# Fitting a minibinder to the strands of a bacterial regulator

The surface this binder covered was built mostly from beta strands, with a short helical stretch and an arginine-rich loop at its margins. It belonged to a helix-turn-helix transcriptional regulator from Actinomycetes, and the sequence used may represent just one domain of that protein.

Target sequence: AVVRRRKVRLTYTNALGDRSVRTVAPWGLVDKDDIWYLIAGTERGQRTFRVDRIAEVEATEEIAERPDDFALDRAWNEVVGEVEQKRSGTWATVLIETRYVPILRDHFGRHCHVDAECDDGRSRVRIAAPTPRDIARNLAGWGGAVEVLDPVALQHELARIGAELTQRYGG

The starting minibinder had 81 residues and could not be placed reliably on the target.

Starting sequence: SREALERLYRAMVAMARELLAPVFRRAFETYRKLAFLRYIMAEGEDVDPEEEYRNFVALLEARRRRLIRRARERARGGGGR

A model of the two together, with the target as the first chain:
Amino acid sequence: AVVRRRKVRLTYTNALGDRSVRTVAPWGLVDKDDIWYLIAGTERGQRTFRVDRIAEVEATEEIAERPDDFALDRAWNEVVGEVEQKRSGTWATVLIETRYVPILRDHFGRHCHVDAECDDGRSRVRIAAPTPRDIARNLAGWGGAVEVLDPVALQHELARIGAELTQRYGG
Amino acid sequence: SREALERLYRAMVAMARELLAPVFRRAFETYRKLAFLRYIMAEGEDVDPEEEYRNFVALLEARRRRLIRRARERARGGGGR
Repeated sequence: AVVRRRKVRLTYTNALGDRSVRTVAPWGLVDKDDIWYLIAGTERGQRTFRVDRIAEVEATEEIAERPDDFALDRAWNEVVGEVEQKRSGTWATVLIETRYVPILRDHFGRHCHVDAECDDGRSRVRIAAPTPRDIARNLAGWGGAVEVLDPVALQHELARIGAELTQRYGG
Repeated sequence: SREALERLYRAMVAMARELLAPVFRRAFETYRKLAFLRYIMAEGEDVDPEEEYRNFVALLEARRRRLIRRARERARGGGGR
């Protein structure tokens, strides 16, 4: 009871591995696709944090205020919009053997657009994920079956993965 | 009550330690943060310990399902030529 309605100090690790410490007013918790999010008030307004990226959380002595008109279902709709927008932060154009397009679509969902079938048995496809590294992790196992046309950052991430694997397992 | 929530939390820690499977360790850490955040946001002692326990078990099961789904997706993707 003595610690209720307090701001919390979050030690948060973003998708890139950068750590930050923030003091926020916790307003609600929501789940989307088995991922939990904290909806919190900050000096810059409502923000959303993935709970599985919080390294530590602790109460502070500062009182947490929540807007009188805060509604969790309205805030949830904002979270859904933000999550879907972040899922398309990086677009890539690839050539992949046409027979594998359905598998690629299963991984990327609505962020997978087939632009053309080429005469060489490959299809040109645009896919999206939050970062080039996210796309590279998906594509690295395909080896020569996929060719990245753009962006260069994705080509660099794939090259890095290949070099690391060769160093670990190459003769 | 606060005492009831603390007892539930300690029981969940003990259960997680007994299970010690890598699959559940991350889920336990996530649940610990959820329980704390729910407690600090709640007004009074209206947090239901039985509901919190059920939520913890559901979280563990959801994480297990996600890991199995990812393993199946990896197997399909790795089957290319």

All structures and binding effects described here were computed, and none was measured in an experiment. A script chose the swaps, and each variant was compared with the baseline, meaning the best design up to that point.

## The binder's third helix

The first variant carried Leu59Met in helix 3. Without a reliable starting pose, the leucine had no known partners. With methionine in the sequence, predicted affinity was about the same, and the starting design remained the baseline. Met59 made no consistent contact with the target.

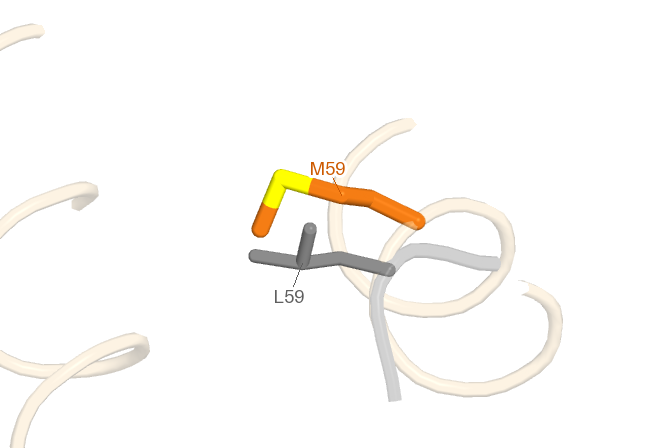
Leu59Met, with the old binder overlaid on the new pose, the old side chain gray and the new one orange; target residues, blue in these close-ups, were too distant to draw here. Dashes in these pictures mark polar contacts in a single prediction; some don't hold up in repeat predictions, and the text doesn't count them.

Arg63Glu reversed a charge one turn along the same helix, where the old contacts were likewise unknown. The swap strengthened predicted binding and became part of the baseline. Glu63 had no steady partner on the target, so direct contacts did not explain the gain.

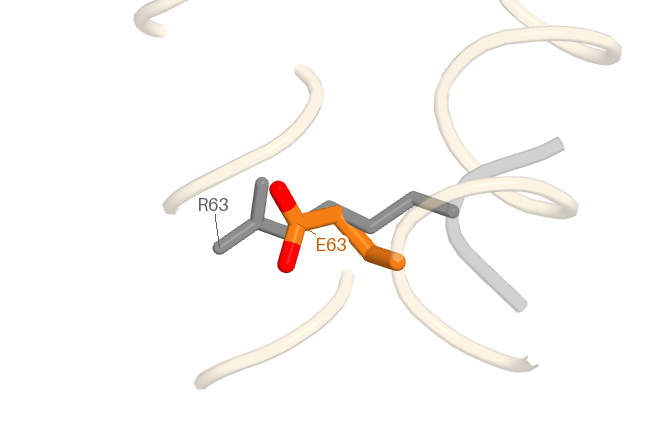
Arg63Glu, with no target residue near enough to draw.

## Where helices 2 and 3 met the target

Leu34Val shortened a helix 2 side chain that rested against the target's Leu29, Trp36 and Val51. With valine present, the binder's modelled hold loosened, and the swap was dropped. Val34 still reached Trp36 and Val51 but lost Leu29, suggesting that leucine's extra carbon provided useful hydrophobic contact in this baseline.

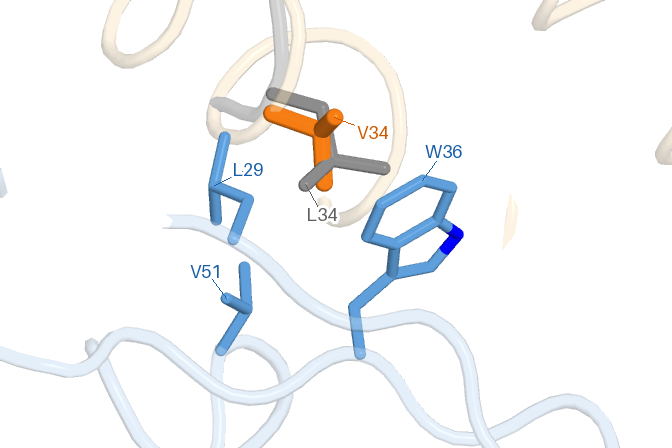
Leu34Val beside the target's Leu29, Trp36 and Val51.

Ala62Glu changed a small helix 3 residue that lay against the target's Asp34. Once glutamate was in place, predicted affinity was far lower, so alanine stayed. The variant had no dependable pose. A larger, negatively charged side chain may have both crowded and repelled the aspartate.

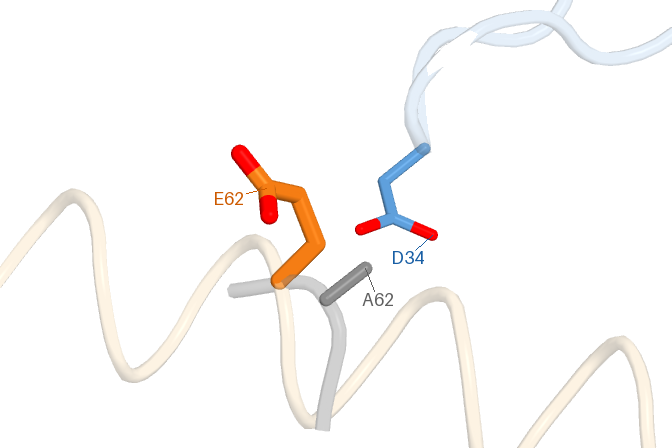
Ala62Glu beside the target's Asp34.

Phe36Tyr added a hydroxyl to a helix 2 ring that lay along the target's strand residues Val57, Glu58 and Ala59. It weakened computed binding and was not kept. Tyr36 still touched Val57 and Glu58, but exchanged packing against Ala59 for a hydrogen bond to its backbone. That bond may not have repaid the cost of taking the hydroxyl out of water.

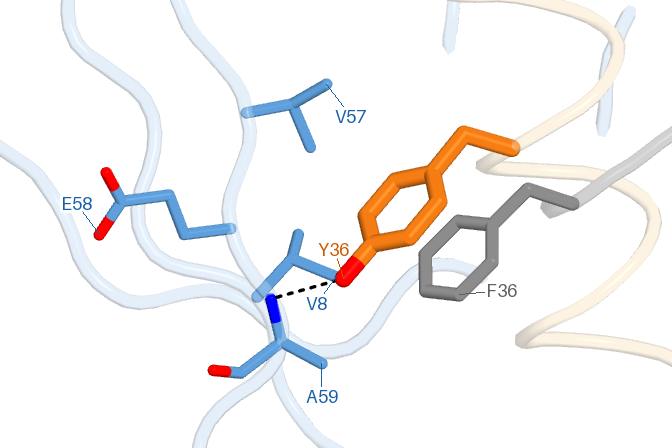
Phe36Tyr with the target's Val8, Val57, Glu58 and Ala59.

The next variant combined Leu34Val with Pro49His in helix 3 and Gly80Arg in the tail. Of the original residues, only Leu34 had steady partners, the target's Leu29, Trp36 and Val51. With all three swaps present, the predicted hold loosened, and the baseline stood. No reliable pose emerged. The valine may have contributed, given its earlier result alone, but the other swaps' effects could not be separated.

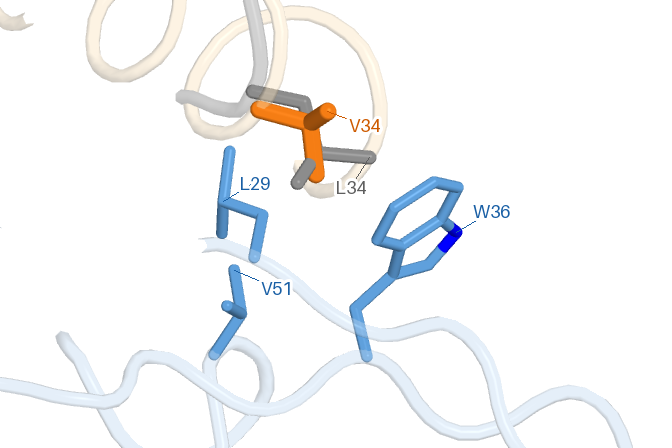
Leu34Val from the triple variant, with the target's Leu29, Trp36 and Val51.

Ile40Asp and Met41Gln in helix 2 came together with Arg69Asn in helix 3. Ile40 had touched the target's Arg6 and Val8 and shared a backbone hydrogen bond with Arg5. Met41 had covered the target's Pro26 through Leu29, while Arg69 only grazed its Asp34. Predicted affinity was far lower with this set, which was discarded. The binder could no longer be placed with confidence. Making two hydrophobic contact residues polar was a plausible cause, although no swap was isolated.

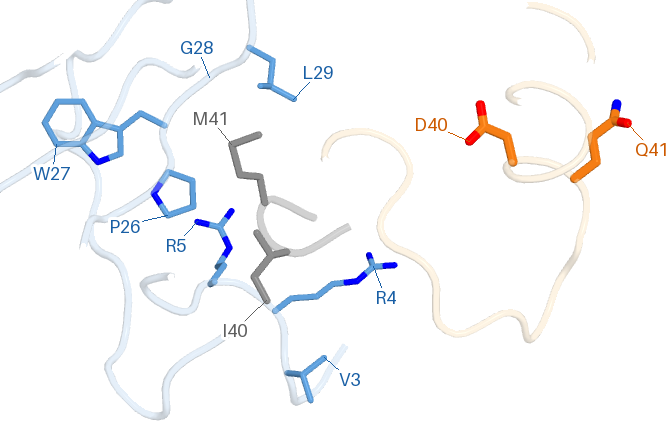
Ile40Asp and Met41Gln overlaid on the earlier pose, with the target's Val3 to Arg5 and Pro26 to Leu29.

Lys33Tyr replaced a helix 2 lysine that lay against the target's Val51, Ile54 and Val57 and hydrogen-bonded to the Ile54 backbone. The swap greatly weakened predicted binding, and lysine was retained. The variant lacked a trustworthy pose. Lysine offers a flexible hydrocarbon stem ending in a hydrogen bond donor, an arrangement that a rigid ring probably could not reproduce here.

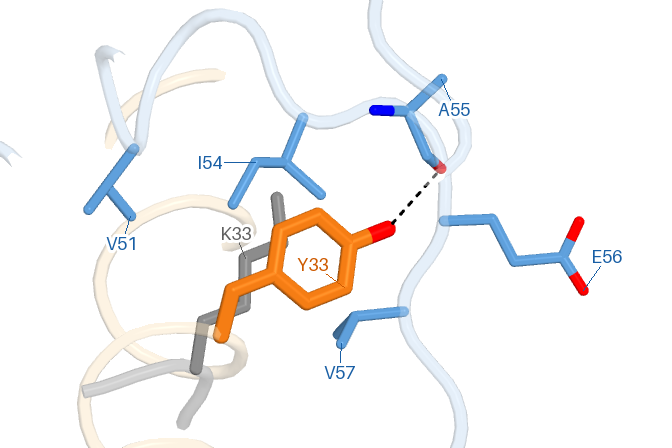
Lys33Tyr with the target's Val51 and Ile54 to Val57.

## Around the contact face and across it

Met15Lys in helix 1, Phe24Asn in a loop and Gly80Arg in the tail changed three residues with no lasting target contacts. With these swaps present, the binder's predicted hold tightened greatly, and all three joined Arg63Glu in the baseline.

None of the new residues touched the target steadily either, but the pose shifted. Binder Thr30 gained contact with the target's Val51 and Asp52, and binder Arg2 approached the like-charged target Arg6. The binder's Lys33 and Leu34 left Val51, and its Ala62 left the target's Asp34. Replacing two hydrophobic residues may have changed how the binder's helices settled, but no single swap could be credited.

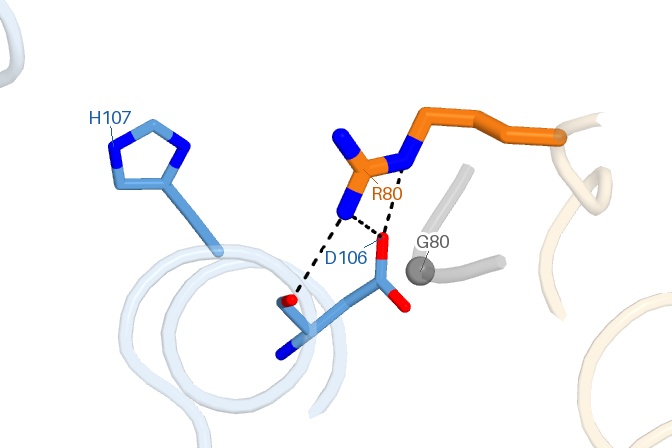
Gly80Arg with the target's Asp106 and His107, the old binder overlaid on the new pose.

Leu34Val was then tried on this baseline, where the leucine touched only the target's Leu29 and Trp36. This time predicted affinity was essentially unchanged, and leucine stayed. Valine again lost Leu29 and kept Trp36. Elsewhere, binder Tyr31 gained packing against Trp36, and binder Glu45 formed a salt bridge with the target's Arg66. Binder Glu63 neared the like-charged target Asp34, and binder Thr30 lost the target's Asp52. Gains may have offset losses, so the cost of a shorter side chain seemed to depend on its setting.

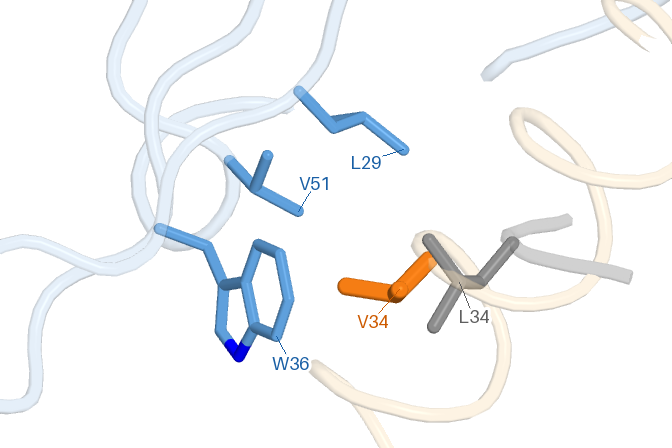
Leu34Val with the target's Leu29, Trp36 and Val51.

Pro49His, now alone, altered a helix 3 position with no regular target partner. It left computed binding much as it was and was not adopted. The histidine found no partner either, which probably explained the indifference.

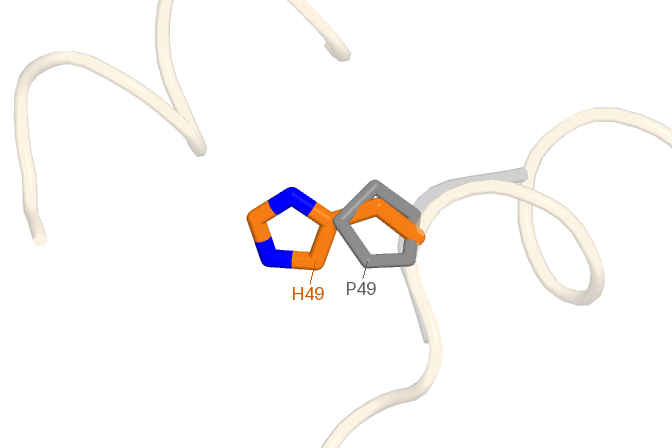
Pro49His, with no target residue within drawing range.

Glu6Arg reversed a charge in the binder's helix 1, where the glutamate had made no steady contact. The modelled hold stayed about level, and the baseline was kept. The new arginine also failed to engage the target, suggesting that charge mattered little at this spot.

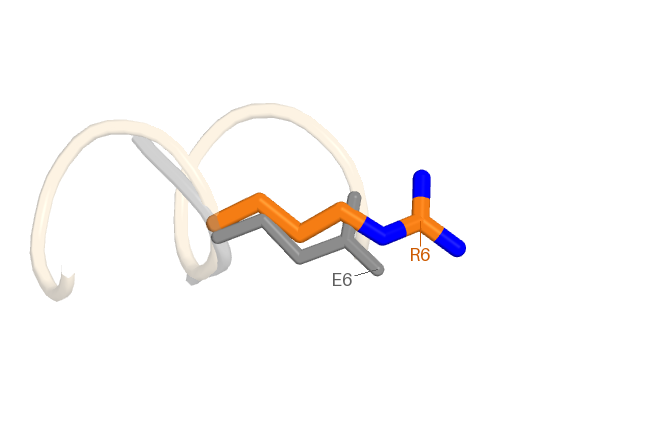
Glu6Arg, with the old binder overlaid on the new pose and no target residue close enough to show.

Lys33Leu, Phe36Tyr and Ile40Trp changed helix 2 at three points. On the target, Lys33 had contacted Ile54 and Val57, Phe36 had covered Val57 through Ala59, and Ile40 had met Arg6 and Val8. With the trio in the sequence, predicted affinity was far lower, and none was carried forward.

Leu33 kept the packing but could not supply lysine's hydrogen bond to Ile54. Tyr36 had no steady contact, and Trp40 merely brushed the target's Arg5 and Pro26. The binder's Tyr39 and Glu43 also lost hydrogen bonds to target Arg6, and Glu43 came away from Arg5. The bulkier rings may have disturbed the helix's fit, though the blame could not be divided among the swaps.

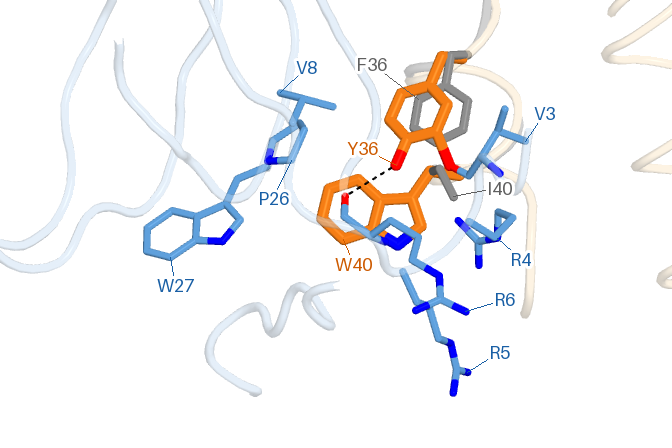
Ile40Trp and Phe36Tyr with the target's Val3 to Arg6, Val8, Pro26 and Trp27, the old binder overlaid on the new pose.

## The flanking helices and the interface's edges

Glu52Phe put an aromatic ring at a helix 3 position that had no stable contact with the target. It left predicted binding about the same, so glutamate remained. Phe52 made no steady contact either. Binder Arg70 gained a salt bridge with target Asp106 while binder Glu43 lost its packing against target Arg5, with no evident net benefit.

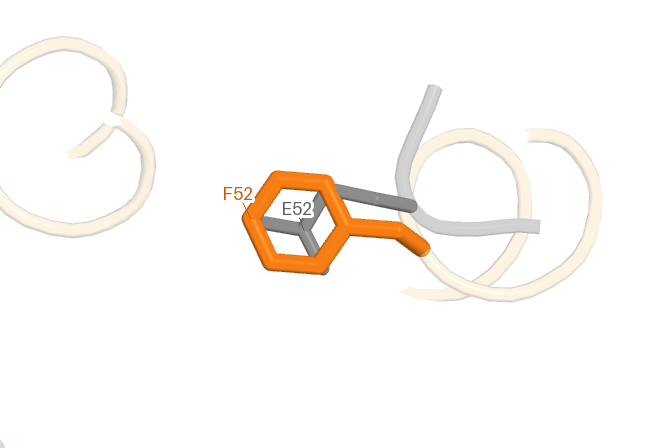
Glu52Phe, with no target residue near enough to appear.

Glu3Ala trimmed a helix 1 side chain that also lacked a consistent partner. With alanine present, the computed hold scarcely changed, and the baseline stood. Ala3 did not engage the target, and new packing between binder Tyr31 and target Trp36 apparently added little.

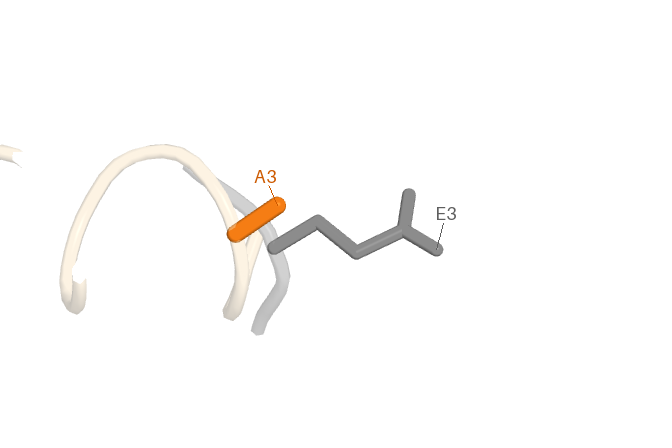
Glu3Ala, with the target too distant to draw.

Thr30Ala in helix 2 was combined with Glu43Arg and Glu45Ser in the following loop. Thr30 had touched the target's Val51 and Asp52. Glu43 had lain against the target's Val3, Arg5 and Arg6, forming a salt bridge with Arg6 and a hydrogen bond to its backbone, while Glu45 had paired with Arg5. Once these swaps were in, predicted affinity was far lower, and they were rejected.

Ala30 kept only Asp52, Ser45 had no steady partner, and Arg43 put a positive charge beside target Arg6. The binder's Arg2, Tyr39 and Ile40 all lost interactions with that arginine, although its Tyr31 and Arg38 gained packing against the target's Trp36 and Leu29, respectively. Trading two salt bridges for repulsion was a likely cause, but the threonine swap could also have contributed.

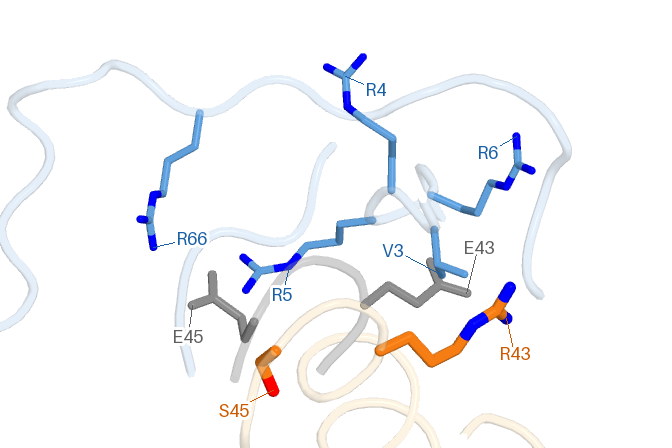
Glu43Arg and Glu45Ser with the target's Val3 to Arg6 and Arg66.

## The whole interface

The best design carried Met15Lys, Phe24Asn, Arg63Glu and Gly80Arg. It had a confidently modelled interface and was predicted to bind far better than the start.

Final sequence: SREALERLYRAMVAKARELLAPVNRRAFETYRKLAFLRYIMAEGEDVDPEEEYRNFVALLEAERRRLIRRARERARGGGRR

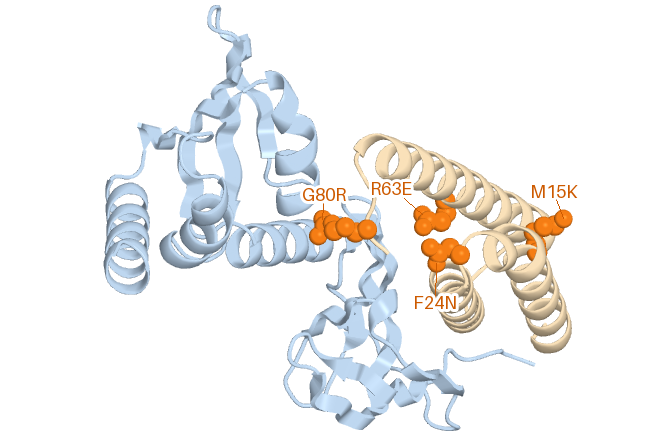
The final complex, with the target pale blue, the binder pale orange and side chains that differ from the start shown as orange spheres.

The predictions favored a binder that laid helix 2 across the target's strands. Its hydrophobic face placed Leu34 on the target's Leu29 and Trp36, Phe36 along Val57 to Ala59, Leu37 on Leu29 and Leu38, Ile40 on Arg6 and Val8, and Met41 over Pro26, Gly28 and Leu29. Polar binder residues bordered that face: Thr30 met the target's short helix, Lys33 bonded to its Ile54 backbone, and Tyr31 and Tyr39 bonded to its Trp36 and Arg6. The binder's acidic Glu43 and Glu45 matched the target's Arg6 and Arg5, while Leu59 and Arg66 from helix 3 rested on the target's Trp36 and Asp34. Several of these roles were inferred only from the structure or from grouped swaps.

The predictions disfavored tyrosine at binder positions 33 and 36 and, in the earlier pose, valine at 34 and glutamate at 62. They also went against combinations that made the hydrophobic face polar or bulkier, or stripped the loop of its acids. The favored designs kept the contact residues intact and gained through charged or polar swaps at positions with no steady target contact.